The target is a GlxA family transcriptional regulator from Streptomyces, possibly a single domain of it.

Target sequence: MRDGRVTTSGGAASGLDLALALVEDDLGGEAAQKVARSLVTYQRRPGGQLQFAEPLGPGARSPVLRAVQRRILADPGSDLSIRSLSRQAGISERHFTRLFRAQVGMSAREYVERARVAAASRLLTETPRSPESIARETGFGTQATMLRSFQRVLRISPLDYRERFS

Starting minibinder: PPFGKVFLRAAQAVQSFSEAANAEEKLKVLEKALKQLREMIESGEESEEELSFHKEIIKDLAEELANQ

Here is the predicted structure of the unmutated complex.
Amino acid sequence: MRDGRVTTSGGAASGLDLALALVEDDLGGEAAQKVARSLVTYQRRPGGQLQFAEPLGPGARSPVLRAVQRRILADPGSDLSIRSLSRQAGISERHFTRLFRAQVGMSAREYVERARVAAASRLLTETPRSPESIARETGFGTQATMLRSFQRVLRISPLDYRERFS
Amino acid sequence: PPFGKVFLRAAQAVQSFSEAANAEEKLKVLEKALKQLREMIESGEESEEELSFHKEIIKDLAEELANQ
């Protein structure tokens, strides 16, 4: 019980190794304990491994850009204007626009659009809410704006998406 | 840009995690995301950049859950 599933990564893990260790353990009712054990194992070697001393993953994104990306994904209905995001990042709008595209591989506006489409897609299939209500909550504002983004990102309308995937 | 289906899955995992009422429900979101990652790795259809994005999201959520 205590040994066979803990040793695969040895606490010297990259993000890939951690994810693979979690996948190997994910099919039981013990997933919470496995996640906690993996994280405790890494903490028992504080500062011993260079990979943990560099928390930035592939692309070497700065911690502040990671926080901006996480806010966009977690709260797509909030004020995600370039002004708001660049203020959070502590840099000018022009610098933010260049840095985000360079580090992330797409513009911040594209990233926001895709995050909002993902949120609306989930609400369309999981709830009976109207497209107008969904557009408002997910930050599109109007059903027309949401429609254009769905066509651009998924090449299907919101209502057709609901019909096909509910 | 390479973030089609992988981006959708990762973004939805973050959103479901944020909306989950308790740690047990957050764990279910993480387990689903891990199964999706396993499927993508085994299929070999996604690029390393796409997989890295999904892995980073899962890592962040797992660390957050363990700190609760």

All structures here, and all judgments of whether an edit helps, harms or preserves binding, are computed rather than measured.

What happens when the starting binder, our first reference, takes the edit Pro2 to Leu?

Prediction: binding is about the same. Pro2, in the binder's opening loop, has no stable contact, and Leu only grazes target Arg114 as the binder repositions. The edit is not kept.

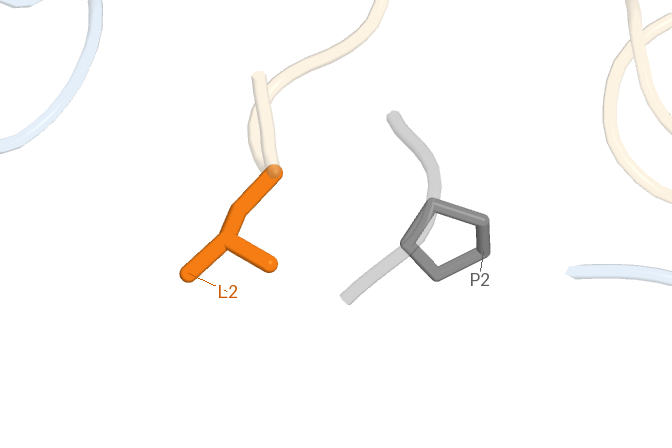
Pro2 to Leu, with the old binder overlaid on the new pose and no target residue near enough to draw; close-ups show old side chains gray, new ones orange and target residues blue. The close-ups each come from a single predicted structure, whose polar contacts are dashed; some don't hold up in repeat predictions, and the text doesn't count them.

How does Leu8 to Gln, in the binder's first helix, compare?

Prediction: binding is essentially unchanged. Leu8 rests against target Ala118. Gln keeps that contact, reaches Leu154 and hydrogen-bonds to Ser121 and Tyr161. The new bonds may only repay the cost of taking an amide out of water. Leu8 stays.

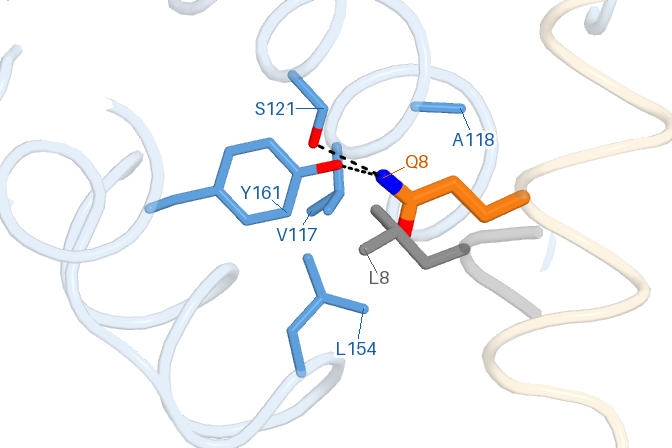
Leu8 to Gln, with target Ala118, Ser121, Leu154 and Tyr161.

What does Ser52 to Gln do in the binder's third helix?

Prediction: binding holds level. Ser52 brushes target Pro58, while the longer Gln finds no lasting partner. Neither appears to contribute much, and the reference stands.

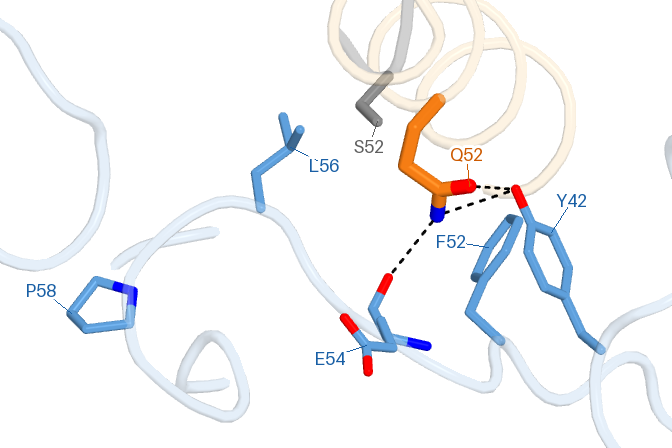
Ser52 to Gln, with target Tyr42, Phe52 and Pro58.

What if the binder takes Phe7 to Leu together with Ser52 to Phe?

Prediction: binding is much weaker, and the variant is dropped. Phe7, in the first helix, lies against target Leu73, Tyr111, Arg114 and Ala115, whereas Ser52 is peripheral. The variant cannot be placed reliably, so its contacts are unknown. Leu may fill the ring's space poorly, but the bulk added at position 52 could also matter.

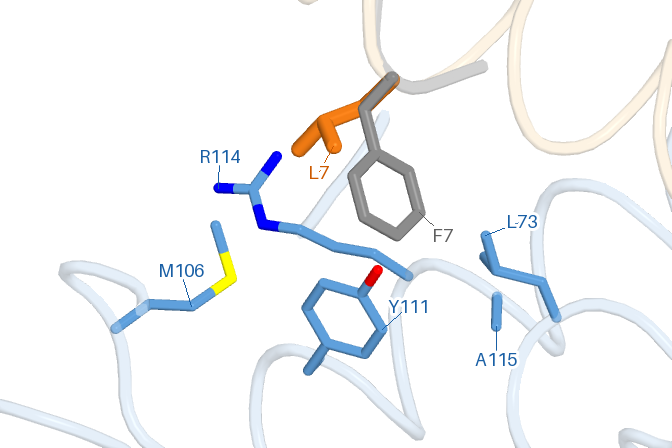
Phe7 to Leu, overlaid on the reference pose, with target Leu73, Tyr111, Arg114 and Ala115.

How does the binder fare with Gln15 to Met in its first helix?

Prediction: this edit weakens binding. Gln15 hydrogen-bonds to the backbone of target Leu73, Ala115 and Ala119. Met sits against Ala118 and Ala119 but has no amide to make those bonds. Nonpolar contact seems a poor substitute for satisfying the target's backbone, and Gln15 stays.

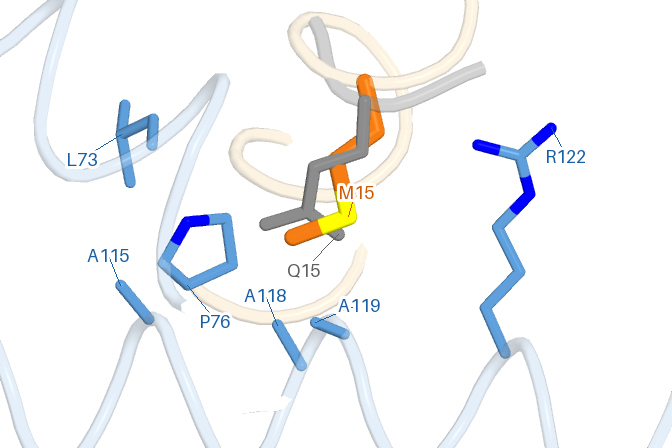
Gln15 to Met, with target Leu73, Ala115, Ala118 and Ala119.

What follows from Lys35 to His in the binder's second helix?

Prediction: binding changes little. Lys35 leans on target Leu27, while His just reaches target Leu22 in an altered pose. Binder Gln15 also loses its bond to target Ala119. These differences appear tolerable, but the edit is not adopted.

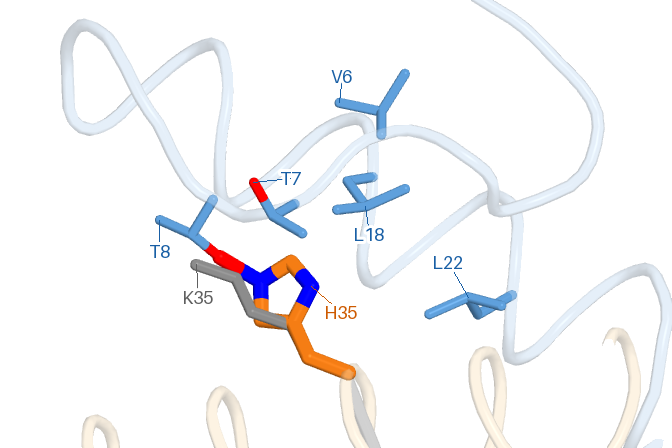
Lys35 to His, with the old binder overlaid on the new pose, near target Leu18 and Leu22.

What is the effect of Leu30 to Phe, also in the second helix?

Prediction: binding is comparable to the reference, which stands. Leu30 has no regular partner, but the larger ring meets target Ala19 and Leu22. As the binder moves, its Lys55 gains target Ser38 and its Phe7 loses target Ala115, so gains and losses may cancel.

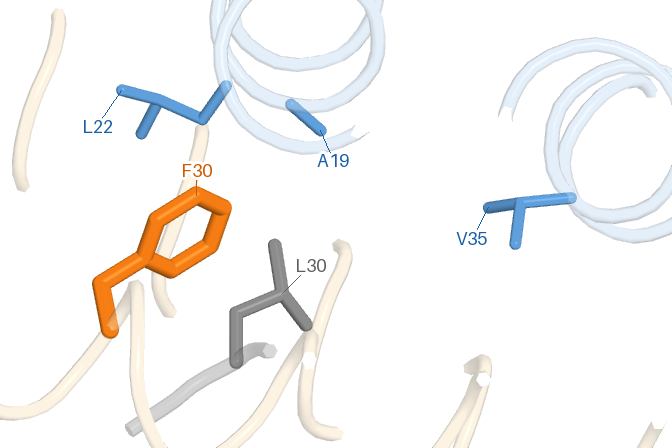
Leu30 to Phe, with target Ala19, Leu22 and Val35.

How do the binder edits Lys35 to Tyr and Lys55 to Ile work together?

Prediction: binding stays roughly where it was. Tyr35 gives up target Leu27 and only skims Asp26. In the third helix, Ile55 settles against target Leu39 and Tyr42, where Lys had no firm contact. That is a reasonable hydrophobic match, yet the pair brings no net benefit and is left behind.

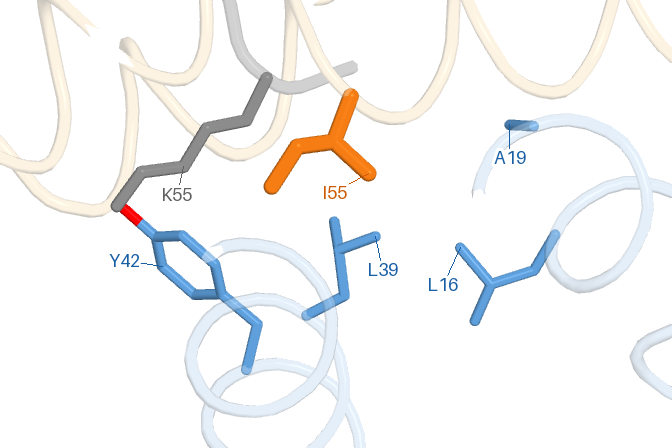
Lys55 to Ile, with target Leu39 and Tyr42.

What about Met40 to Phe in the binder's second helix?

Prediction: binding is stronger, and this variant becomes the reference. Neither side chain holds a contact with the target, so contacts do not explain the gain. The binder does sit differently, and Phe might act through the packing of its own helices.

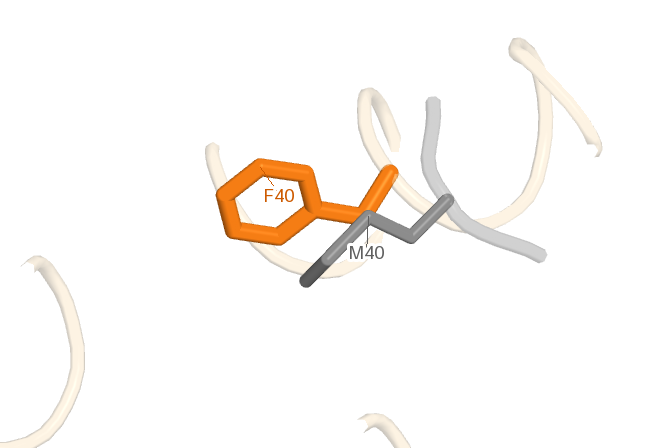
Met40 to Phe, with no target residue near enough to draw.

With Phe40 in place, what does Ala62 to Met do in the binder's third helix?

Prediction: binding is much the same. Both residues touch target Leu39, so the extra length finds no new partner. Binder Leu27 picks up target Val35 without evident benefit, and Ala62 is retained.

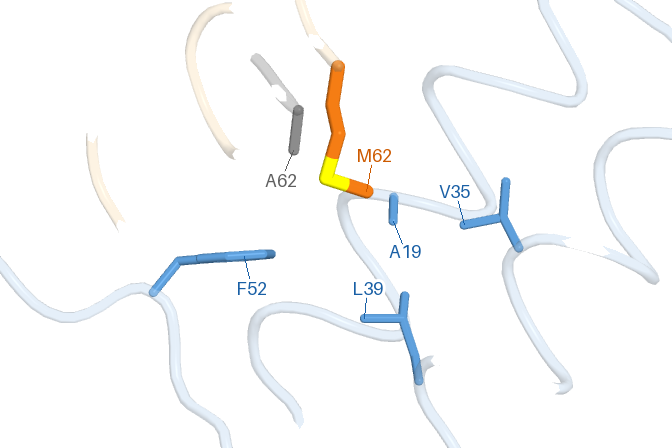
Ala62 to Met, with target Ala19, Val35 and Leu39.

What comes of pairing Gln15 to Leu with Gly44 to Glu in the binder?

Prediction: binding is weaker, so neither edit is kept. Leu15 contacts target Pro76, Ala119 and Arg122 but forfeits the backbone hydrogen bonds to Leu73 and Ala115. Loop position 44 stays clear of the target. Elsewhere, binder Ser16 and Glu31 gain contacts while Phe53 loses target Tyr111. The earlier Met result points to the missing amide, though Glu44 may contribute.

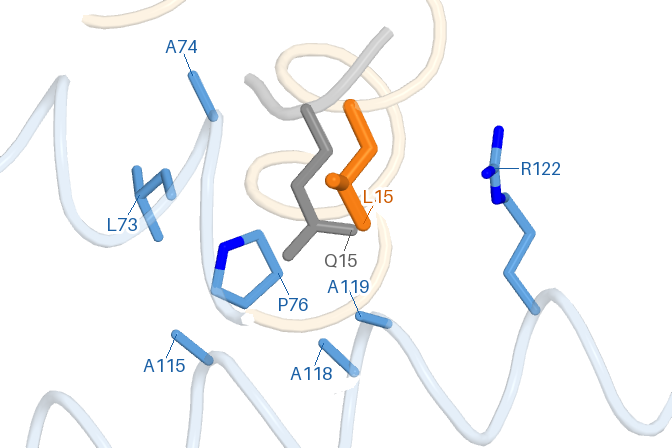
Gln15 to Leu, with target Leu73, Pro76, Ala115, Ala119 and Arg122.

How does the binder respond to Pro2 to Leu combined with Phe3 to His?

Prediction: the pair strengthens binding, and both edits enter the reference. Leu2 makes no persistent contact, and His3, like Phe before it, only grazes target Arg114. The new contacts are remote: binder Ala62, Glu63 and Ala66 now meet target Leu18, Gly15 and Ser14, respectively. Reseating of the third helix may explain the gain. Leu2 alone was neutral earlier, but His3 is never tested alone, so the credit stays with the pair.

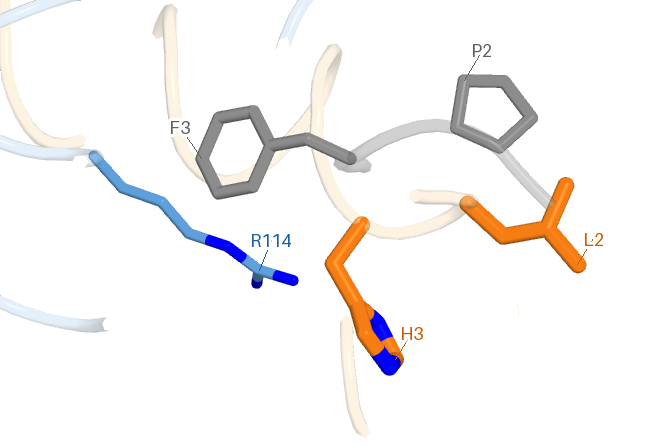
Phe3 to His and Pro2 to Leu, with the old binder overlaid on the new pose, near target Arg114.

Where do the binder edits Phe7 to Val and Glu64 to Trp lead?

Prediction: binding is far weaker, and the reference stands. No dependable complex emerges. Val is much smaller than the ring that spanned target Leu73, Tyr111 and Arg114, and Trp cannot replace the salt bridge from third-helix Glu64 to target Arg70. Either loss could be responsible.

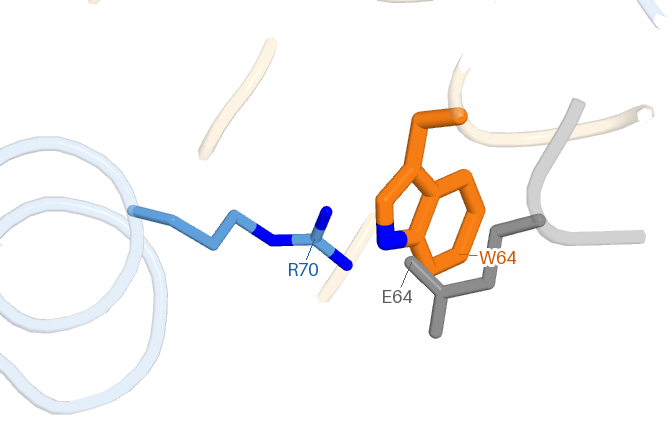
Glu64 to Trp, overlaid on the reference pose, with target Arg70.

What results from Phe7 to Lys with Gln68 to Val in the binder?

Prediction: these edits weaken binding sharply and are discarded. The variant's position is too uncertain to read contacts from. Terminal Gln68 had no stable partner, which makes position 7 the likelier cause. Lys would remove the ring and bring positive charge to a largely nonpolar patch beside target Arg114.

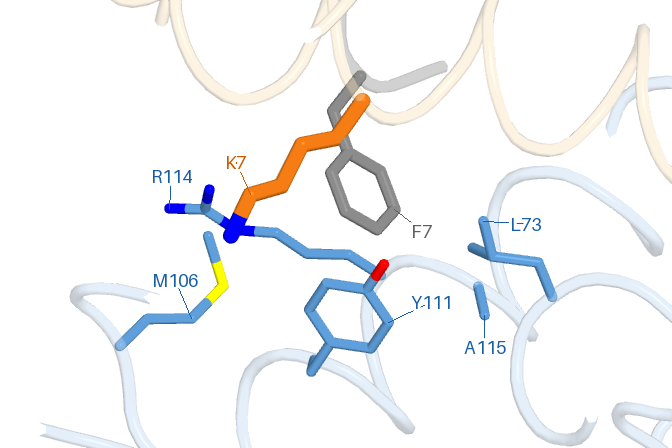
Phe7 to Lys, overlaid on the reference pose, with target Leu73, Met106, Tyr111 and Arg114.

How does the binder do with Arg38 to Ile and Asp60 to Glu?

Prediction: binding is stronger, making this variant the reference. In the second helix, Arg38 lay against target Leu27, while Ile meets Ala31 and Val35, a natural setting for a branched hydrophobic side chain. In the third helix, Glu60 preserves the salt bridge to target Arg66 with a longer reach. The binder also resettles: its Leu2 and His3 reach target Leu154, and Leu2 meets Phe165, while its Leu34, Ala62 and Glu63 each give up a contact. The two edits' contributions cannot be separated.

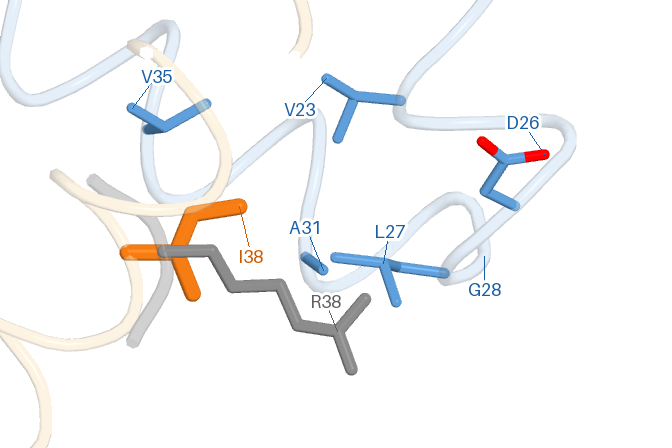
Arg38 to Ile, with target Leu27, Ala31 and Val35.

What happens with Gln15 to Leu alongside Leu34 to Asn in the binder?

Prediction: binding is greatly weakened, and both edits are rejected. No trustworthy pose is found. Besides removing the Gln15 amide, the variant makes second-helix position 34 polar, where Leu nestled among target Leu16, Ala19, Leu20 and Val23. The drop exceeds that of the earlier Leu15 variant, suggesting that Leu34 matters too, although the reference has since changed.

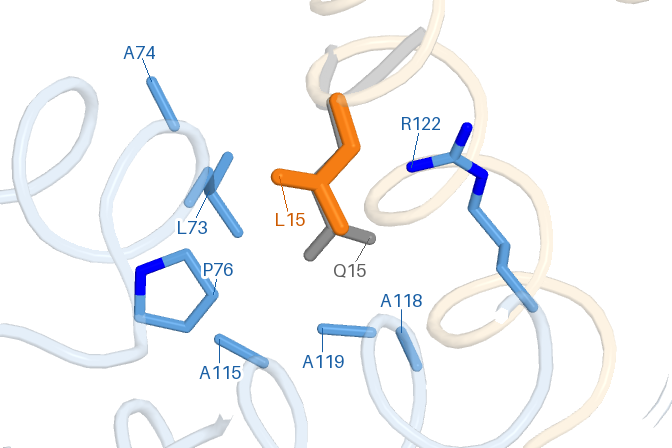
Gln15 to Leu, overlaid on the reference pose, with target Leu73, Ala115, Ala119 and Arg122.

What does Ser18 to Asn do in the binder's first helix?

Prediction: binding is weaker, so Ser18 stays. Ser lightly touches target Arg70 and Ala74, and Asn only Ala74. The binder's opening loop also loses target Leu154 and Phe165. The larger side chain may fit less well here, but the local contacts explain little.

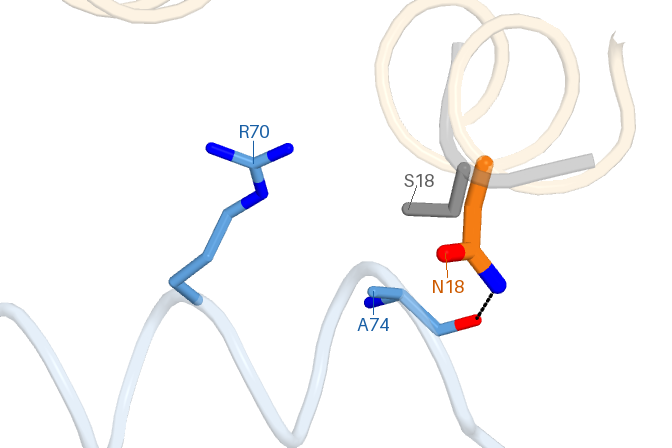
Ser18 to Asn, with target Arg70 and Ala74.

How do Arg9 to Met and Glu64 to Phe affect the binder?

Prediction: binding is much weaker, and the variant is set aside. First-helix Arg9 only brushed target Tyr161, and neither new residue holds a contact. The salt bridge to target Arg70 disappears, as do the opening loop's contacts with target Leu154 and Phe165. Both variants with an aromatic residue at position 64 fare badly, which suggests the acid matters, though neither isolates it.

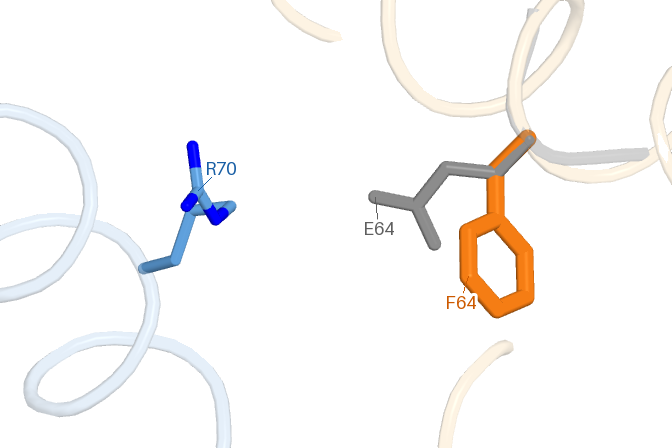
Glu64 to Phe, with target Arg70.

What is the outcome of Gln12 to Lys with Leu34 to Ala in the binder?

Prediction: the pair weakens binding severely and is not kept. The complex cannot be modelled with any certainty. First-helix Gln12 hydrogen-bonded to the backbone of target Ala118 and lay against Arg122, which could repel Lys. Ala34 would leave much of the Leu34 site empty. Either change could account for the result.

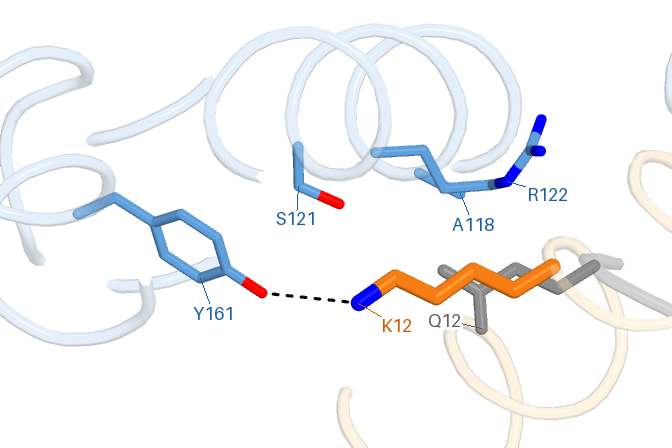
Gln12 to Lys, overlaid on the reference pose, with target Ala118, Ser121, Arg122 and Tyr161.

The best design overall carries Pro2 to Leu, Phe3 to His, Arg38 to Ile, Met40 to Phe and Asp60 to Glu. Its predicted binding is much stronger than the starting binder's, and its interface is modelled with confidence.

Final sequence: PLHGKVFLRAAQAVQSFSEAANAEEKLKVLEKALKQLIEFIESGEESEEELSFHKEIIKELAEELANQ

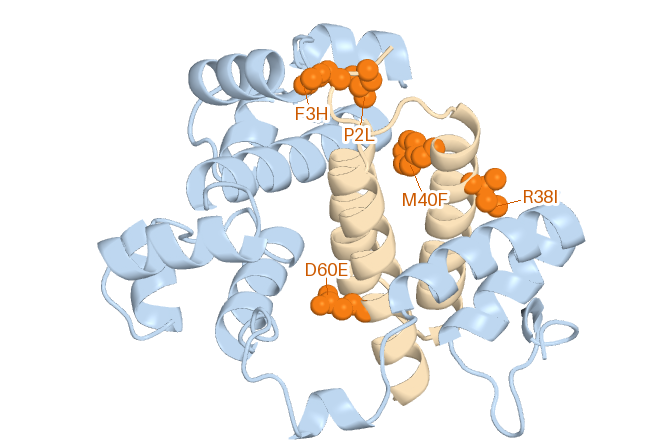
The final complex, with the target pale blue, the binder pale orange and side chains that differ from the start as orange spheres.

On the binder's first helix, the predictions favor an aromatic ring at position 7, against target Leu73, Met106, Tyr111 and Arg114. They also favor Gln at 12 and 15, bonding to the target's backbone at Leu73, Ala115, Ala118 and Ala119, and small Ser over Asn at 18. On the second helix, they favor hydrophobic side chains: Leu34 against target Leu16, Ala19, Leu20 and Val23, and Ile38 against target Ala31 and Val35. Binder acids at 19, 50, 60 and 64 pair with target Arg122, Arg114, Arg66 and Arg70, respectively. Leu2 and His3 extend the interface to target Leu154, while Phe40 helps without direct contact.

The predictions argue against a nonpolar residue at binder position 15 and against Asn at 18, both supported by single edits. Paired edits also caution against removing the ring at 7, shrinking Leu34 or making it polar, placing Lys at 12, or trading the acid at 64 for an aromatic. Extra contacts alone, as at positions 8, 30 and 55, bring no predicted gain.